# Side-chain swaps in a minibinder against an AAA+ ATPase domain

The target is an AAA+ ATPase domain-containing protein from a Deltaproteobacteria bacterium.

Target sequence: MRARDNPFGVDRLHALRFRGPGVEALWARARDLGRGALVGAEGSGKTTLLHALAAHVHAQGFSTIWIQLRRDARELTAEHRAVLAPVGSDHVVFVDGADLLPRLDRWWLVRRTRVAAAILGTLHAPGWLPTLAQLSTSPALLDDLVRELTGRSVHELAVDRDALYARHHGNLRAALRELYDQFAVA

Starting binder sequence: DEREEFEQIARFARRNIRRLRALPDGPEAARAFQQLFEQLVEAAREDVDAASDELIALGFRIRRALQ

The predicted pose of the binder on its target:
Amino acid sequence: MRARDNPFGVDRLHALRFRGPGVEALWARARDLGRGALVGAEGSGKTTLLHALAAHVHAQGFSTIWIQLRRDARELTAEHRAVLAPVGSDHVVFVDGADLLPRLDRWWLVRRTRVAAAILGTLHAPGWLPTLAQLSTSPALLDDLVRELTGRSVHELAVDRDALYARHHGNLRAALRELYDQFAVA
Amino acid sequence: DEREEFEQIARFARRNIRRLRALPDGPEAARAFQQLFEQLVEAAREDVDAASDELIALGFRIRRALQ
């Protein structure tokens, strides 16, 4: 199978859908609180939902600022500070990996962005930003995603769904990545 | 009053960071001051709104001095 024909390709994985409150409801609550987080384990879809929320917020007329942190680069950089320099009341700040920030950087970020309409981020567990939504996964959700991506059930693909889900501890992105690798070999 | 005590701790730490910068470079001295700062940050708990601008600025000065 060619990579472009693989239904589990990277581009399709980025289209994973959240099965909870819509972005309008999440934004309404975030505006009320001034800050908030999408909370979920690795591979739960929180980054995808944060991107969808950013797109909605932009369509509402706000300027959006995106900060992404990585486990090997947890401190805010000069580049991050530069993109935050013009922050004002027409901005919404998005922090993917907000639980990675050291306490010093969290304090700086909150004070720097206090004029913003909101600050929104992702966390692996409830923490320093109020929880807007808890993203969880289930074997049933994996079934739904496989059908949406391929048009076929896990049984039609000869996939042991329960074993796949358990092997990845509910990380749907990892489970779908394994299916991608299986289809890429075939 | 908790805030006033916190600010006194921040002033104390600020005085010590100037002394640290004046010493010949040594990883032990830098590490000791980093540990002191981390203890002060821990005492402020995880309340993201608790830290003053002075404590934040001091923290960055300590971090720069140790890099």

Every structure and binding outcome here is a computer prediction, and none has been measured.

Trial 1. F12Y adds a hydroxyl to a ring in the binder's first helix. The starting design has no reliable pose, so F12 has no contacts to describe. The variant is predicted to bind better and becomes the template, the best design so far, on which swaps are made and against which they are judged. Y12 makes no consistent contact with the target, leaving the gain unexplained.

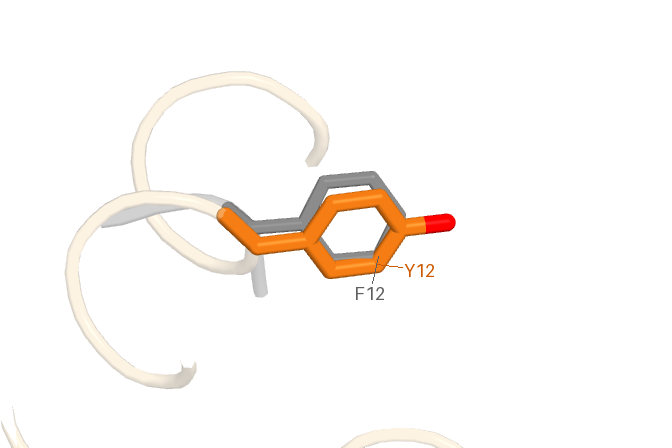
F12Y, with the old side chain in gray and the new one in orange; target residues, blue in these close-ups, are too distant to appear. Here and below, any dashes link polar atoms that lie close in one sampled model; some don't hold up in repeat predictions, and the text doesn't count them.

Trial 2. Q8E puts a negative charge in the first helix, where Q8 has no regular partner on the target. The swap is predicted to be deleterious. The binder can no longer be placed reliably, and no lost Q8 contact accounts for this.

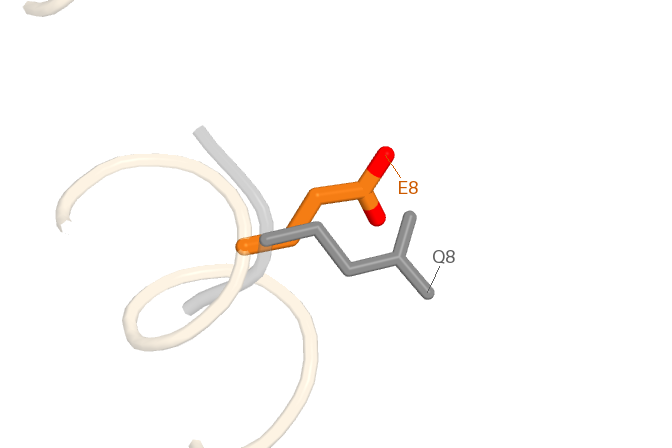
Q8E, with no target residue near enough to draw.

Trial 3. A13I enlarges a first-helix residue that does not engage the target. Binding is predicted to be worse, and the pose becomes uncertain. The contacts suggest no cause, so A13 stays.

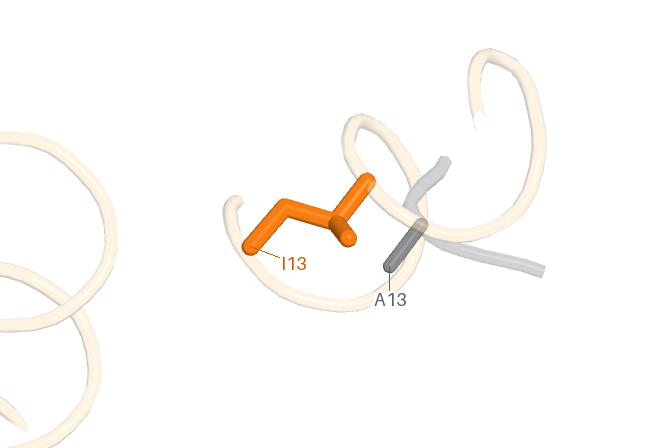
A13I, with no target residue in range.

Trial 4. A51R replaces a third-helix alanine that rests against target W107. This variant is predicted to bind far worse and has no dependable pose. A long, charged side chain probably fits poorly where a methyl group meets the indole ring.

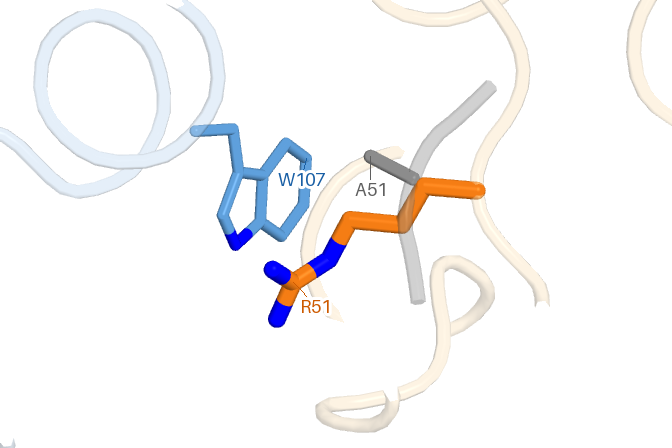
A51R beside target W107.

Trial 5. Q8E is paired with Q67R. Q8 has no stable contact, while Q67, at the binder's C-terminus, grazes target E75. The pair is predicted to be deleterious. R67 forms a salt bridge with E75 and E8 finds no partner, but binder A51 loses its packing against target W107, as does binder F60 against target R81. The new bridge may not repay those losses, though Q8E is also unfavorable alone.

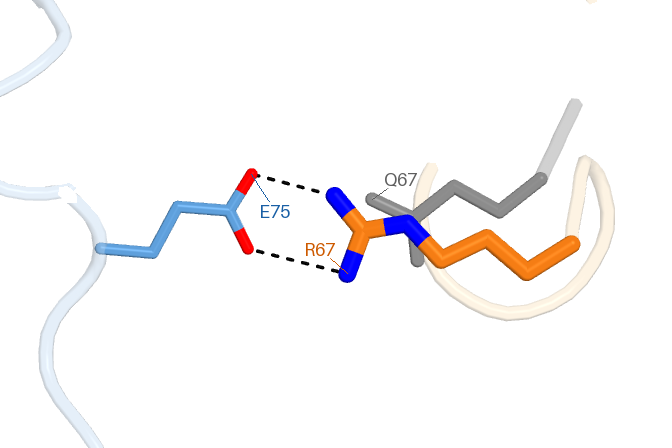
Q67R beside target E75.

Trial 6. R63H alters a third-helix arginine that lies against target E75 and forms salt bridges with both E75 and D105, despite the like charge of target R81 nearby. The predicted binding is much worse, with no trustworthy pose. Histidine is shorter and mostly uncharged, so it probably cannot hold the two acids together as arginine does.

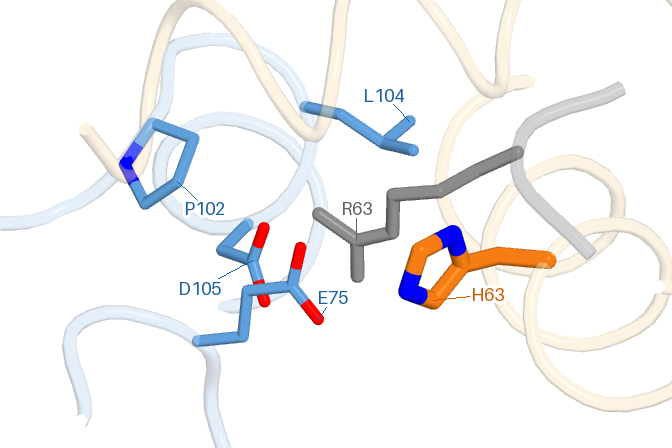
R63H with target E75, P102, L104 and D105.

Trial 7. Q8E is combined with R45K, which keeps a positive charge in the second helix. Neither original residue touches the target consistently. The combination is predicted to bind worse and lacks a settled pose. That resembles Q8E alone, so little can be concluded about K45.

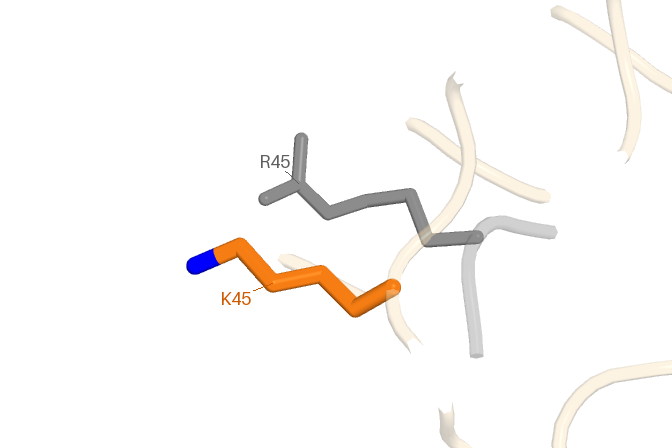
R45K, with no target residue close by.

Trial 8. D53L and F60L put two leucines in the third helix. D53 forms a salt bridge with target R111, and F60 nestles against target R81, L104 and W108. Together the swaps are predicted to be strongly deleterious, and the pose is no longer reliable. Losing a charge pair or a broad aromatic surface could each be costly, but their effects cannot be separated here.

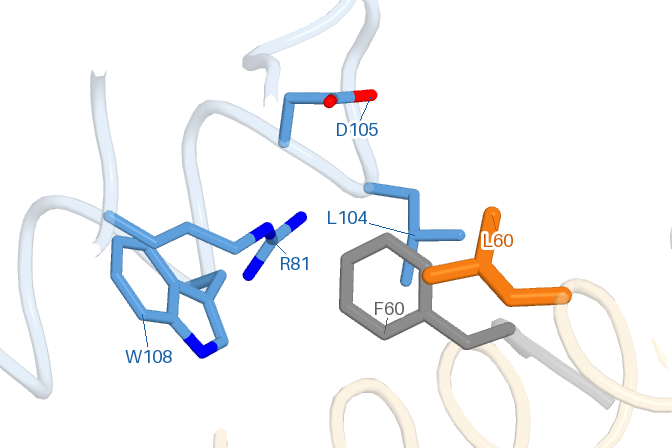
F60L among target R81, L104, D105 and W108.

Trial 9. V48L and A51G enlarge one third-helix side chain and remove another. V48 leans on target V110, and A51 on target W107. The pair is predicted to be neutral, and the template is unchanged. L48 makes a backbone hydrogen bond to target R111, while G51 has no steady contact. Binder D49 switches its salt bridge from target R35 to R111, and binder I56 stops packing against R111. These gains and losses may roughly cancel.

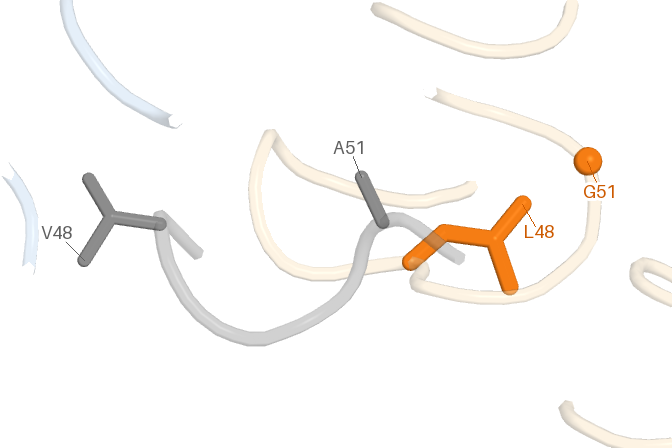
V48L and A51G, with no target residue near enough to draw.

Trial 10. G59L adds a branched side chain to the third helix, where glycine just brushes target L104. The variant is predicted to bind worse, and its placement is uncertain. Glycine may leave room for a close approach that leucine obstructs.

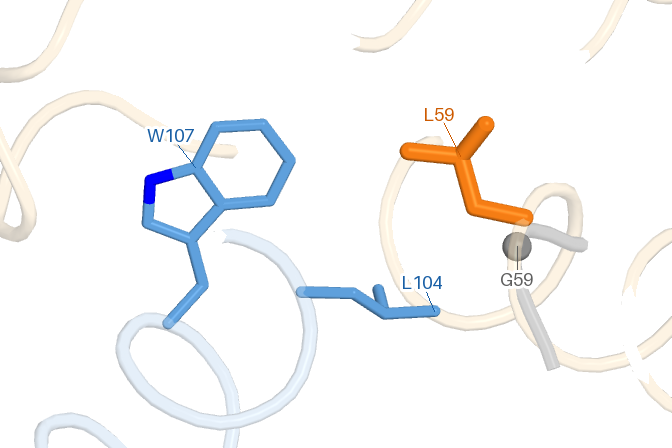
G59L near target L104 and W107.

Trial 11. D47T removes a negative charge from the loop before the third helix, where D47 lightly touches target W107. The swap is predicted to be highly deleterious, leaving no credible pose. So faint a contact hardly explains this. Aspartate often caps the start of a helix, and threonine may shape this turn differently.

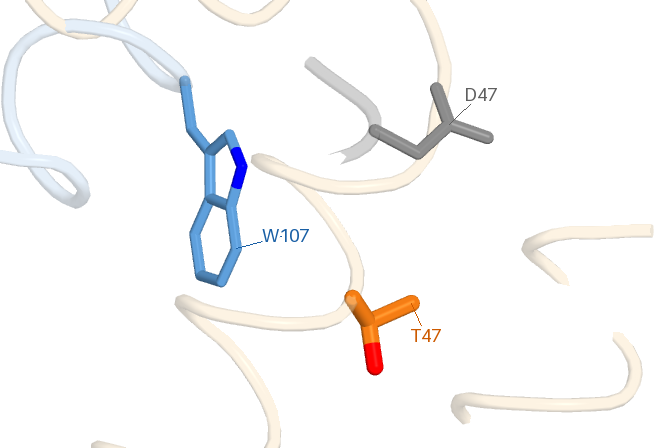
D47T near target W107.

Trial 12. V41D and A44S make the second helix more polar. V41 sits against target W107, while A44 has no regular contact. Binding is predicted to be worse, with no well-defined pose. A carboxylate is a plausible misfit against the tryptophan face, although S44 could also contribute.

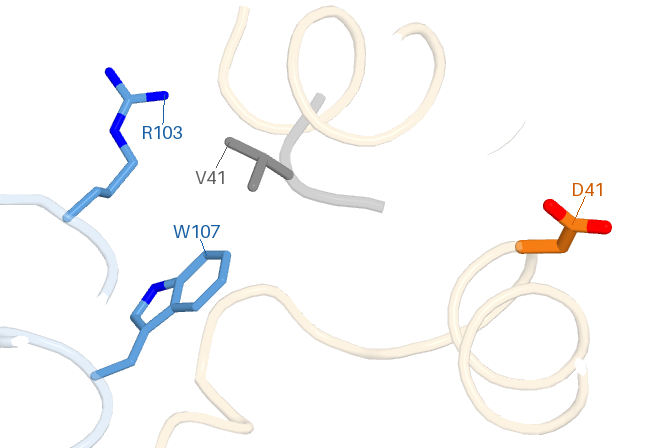
V41D with target R103 and W107.

Trial 13. G59F places an aromatic ring at the glycine that skims target L104. This design is predicted to bind far worse and cannot be placed with confidence. Phenylalanine is bulkier than leucine and costs more, which supports the idea that space here is tight.

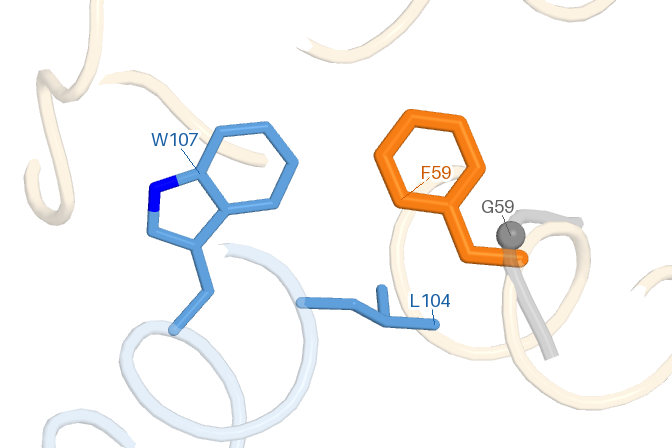
G59F near target L104 and W107.

Trial 14. E46Q neutralizes a second-helix glutamate with no lasting target contact. The change is predicted to be deleterious, and the pose becomes unreliable. No direct contact explains it, but longer-range attraction to this arginine-rich part of the target may be weakened.

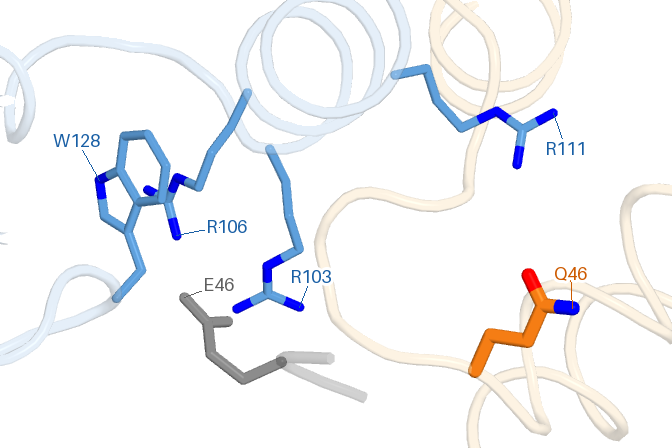
E46Q with target R103, R106, R111 and W128.

Trial 15. D47F and A51Y introduce rings at a loop position that grazes target W107 and a helix position that packs against it. The variant is predicted to bind much worse, with no dependable pose. Crowding at position 51 would fit the arginine result, and loss of the aspartate would fit the threonine result. Either or both could be responsible.

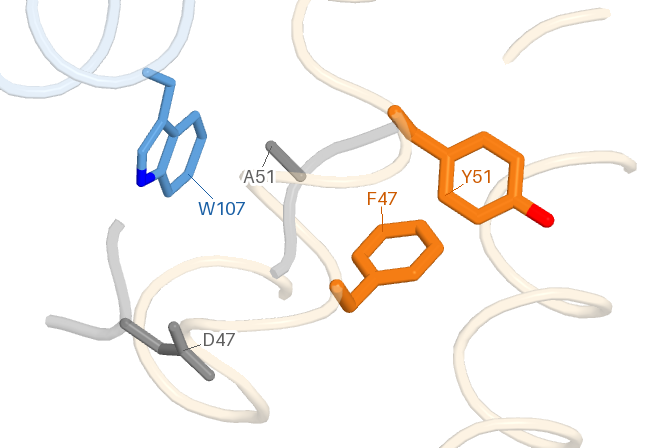
A51Y and D47F near target W107.

Trial 16. Q8E is paired with A32R, adding an acid to the first helix and a base to the second. Neither Q8 nor A32 has a steady target contact. The pair is predicted to bind far better and becomes the template. E8 only brushes target W107 and R32 has no regular partner, but the pose shifts to engage the first helix. Binder E5 forms a salt bridge with target R111, I9 packs against target W107, and Y12 against target L104. Binder V41 and V48 leave target W107 and V110, and the bridge from binder D49 to target R35 is lost.

The new pose probably underlies the gain, though the contacts do not reveal why it arises. Since Q8E alone is deleterious, R32 makes the difference when E8 is present. Whether it would help without E8 is untested.

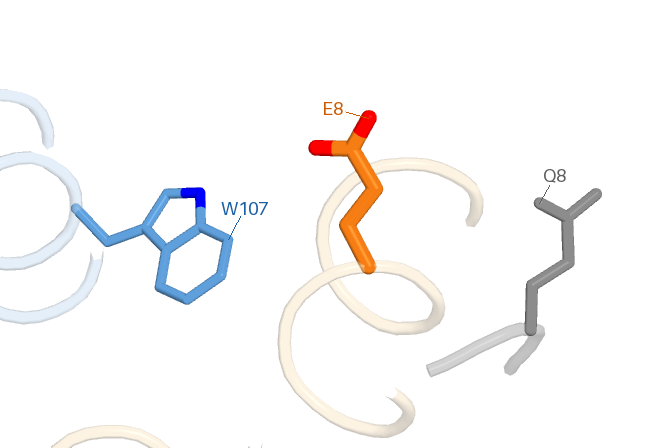
Q8E beside target W107.

Trial 17. L58Q makes a third-helix position polar, at a leucine that does not engage the target. The swap is predicted to be neutral and is not kept. Q58 has no steady contact either, which probably explains the tolerance.

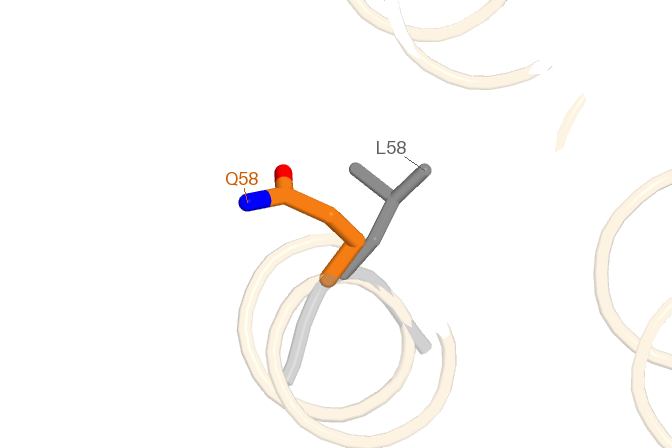
L58Q, with no target residue in range.

Trial 18. A13I is tried on the template carrying E8 and R32, where A13 still has no consistent contact. The variant is predicted to bind about as well as the template, so alanine stays. I13 also finds no partner. This swap was deleterious in trial 3, a reminder that an effect can depend on the surrounding sequence.

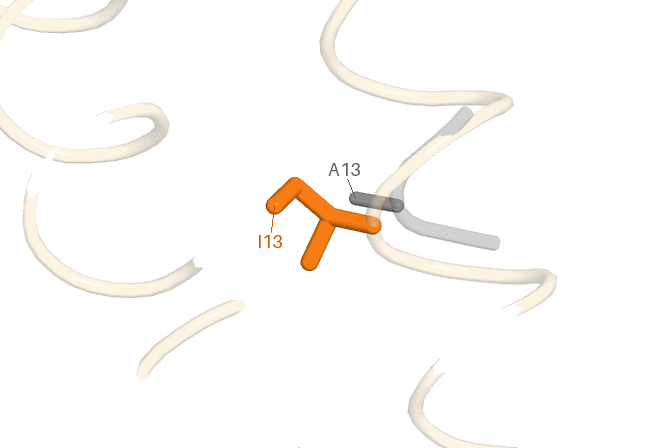
A13I, with no target residue close enough to show.

The best design overall comes from trial 16 and carries Q8E, F12Y and A32R. It has a confidently modelled interface and is predicted to bind far better than the starting design.

Final binder sequence: DEREEFEEIARYARRNIRRLRALPDGPEAARRFQQLFEQLVEAAREDVDAASDELIALGFRIRRALQ

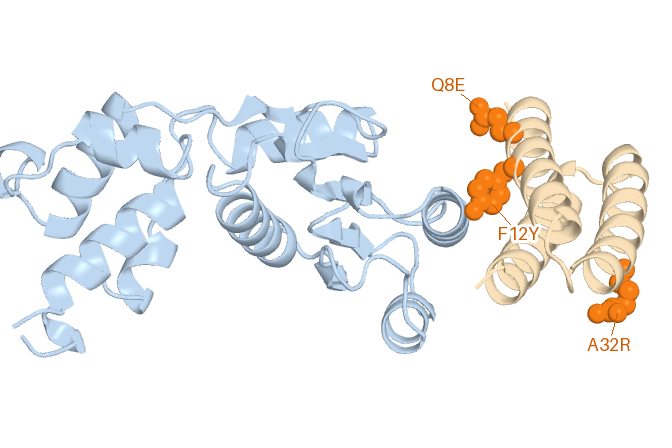
The final complex, with the target in pale blue, the binder in pale orange and the side chains that differ from the start as orange spheres.

For this target, the predictions favor a binder that covers the hydrophobic patch of L104, W107 and W108 with aliphatic and aromatic side chains. From the binder's first helix, I9 meets W107, and Y12 meets L104 and W107. From its third, I56 touches all three, and F60 lies against L104, D105 and W108.

Around that patch, the predictions favor complementary charges. Binder acids E5, D49 and D53 pair with target R111, and D49 also reaches target R114. Binder position 63 suits a long, positive side chain that bridges target E75 and D105. Like charges remain between binder R63 and target R81, and between binder R15 and target R103, with unknown cost.

Judging from swaps made before the pose shift, the predictions argue against bulk at binder positions 51 and 59, histidine at 63, replacing D53 and F60 together, and removing the acids at 46 and 47. They favor keeping Y12, and keeping E8 only in company with R32.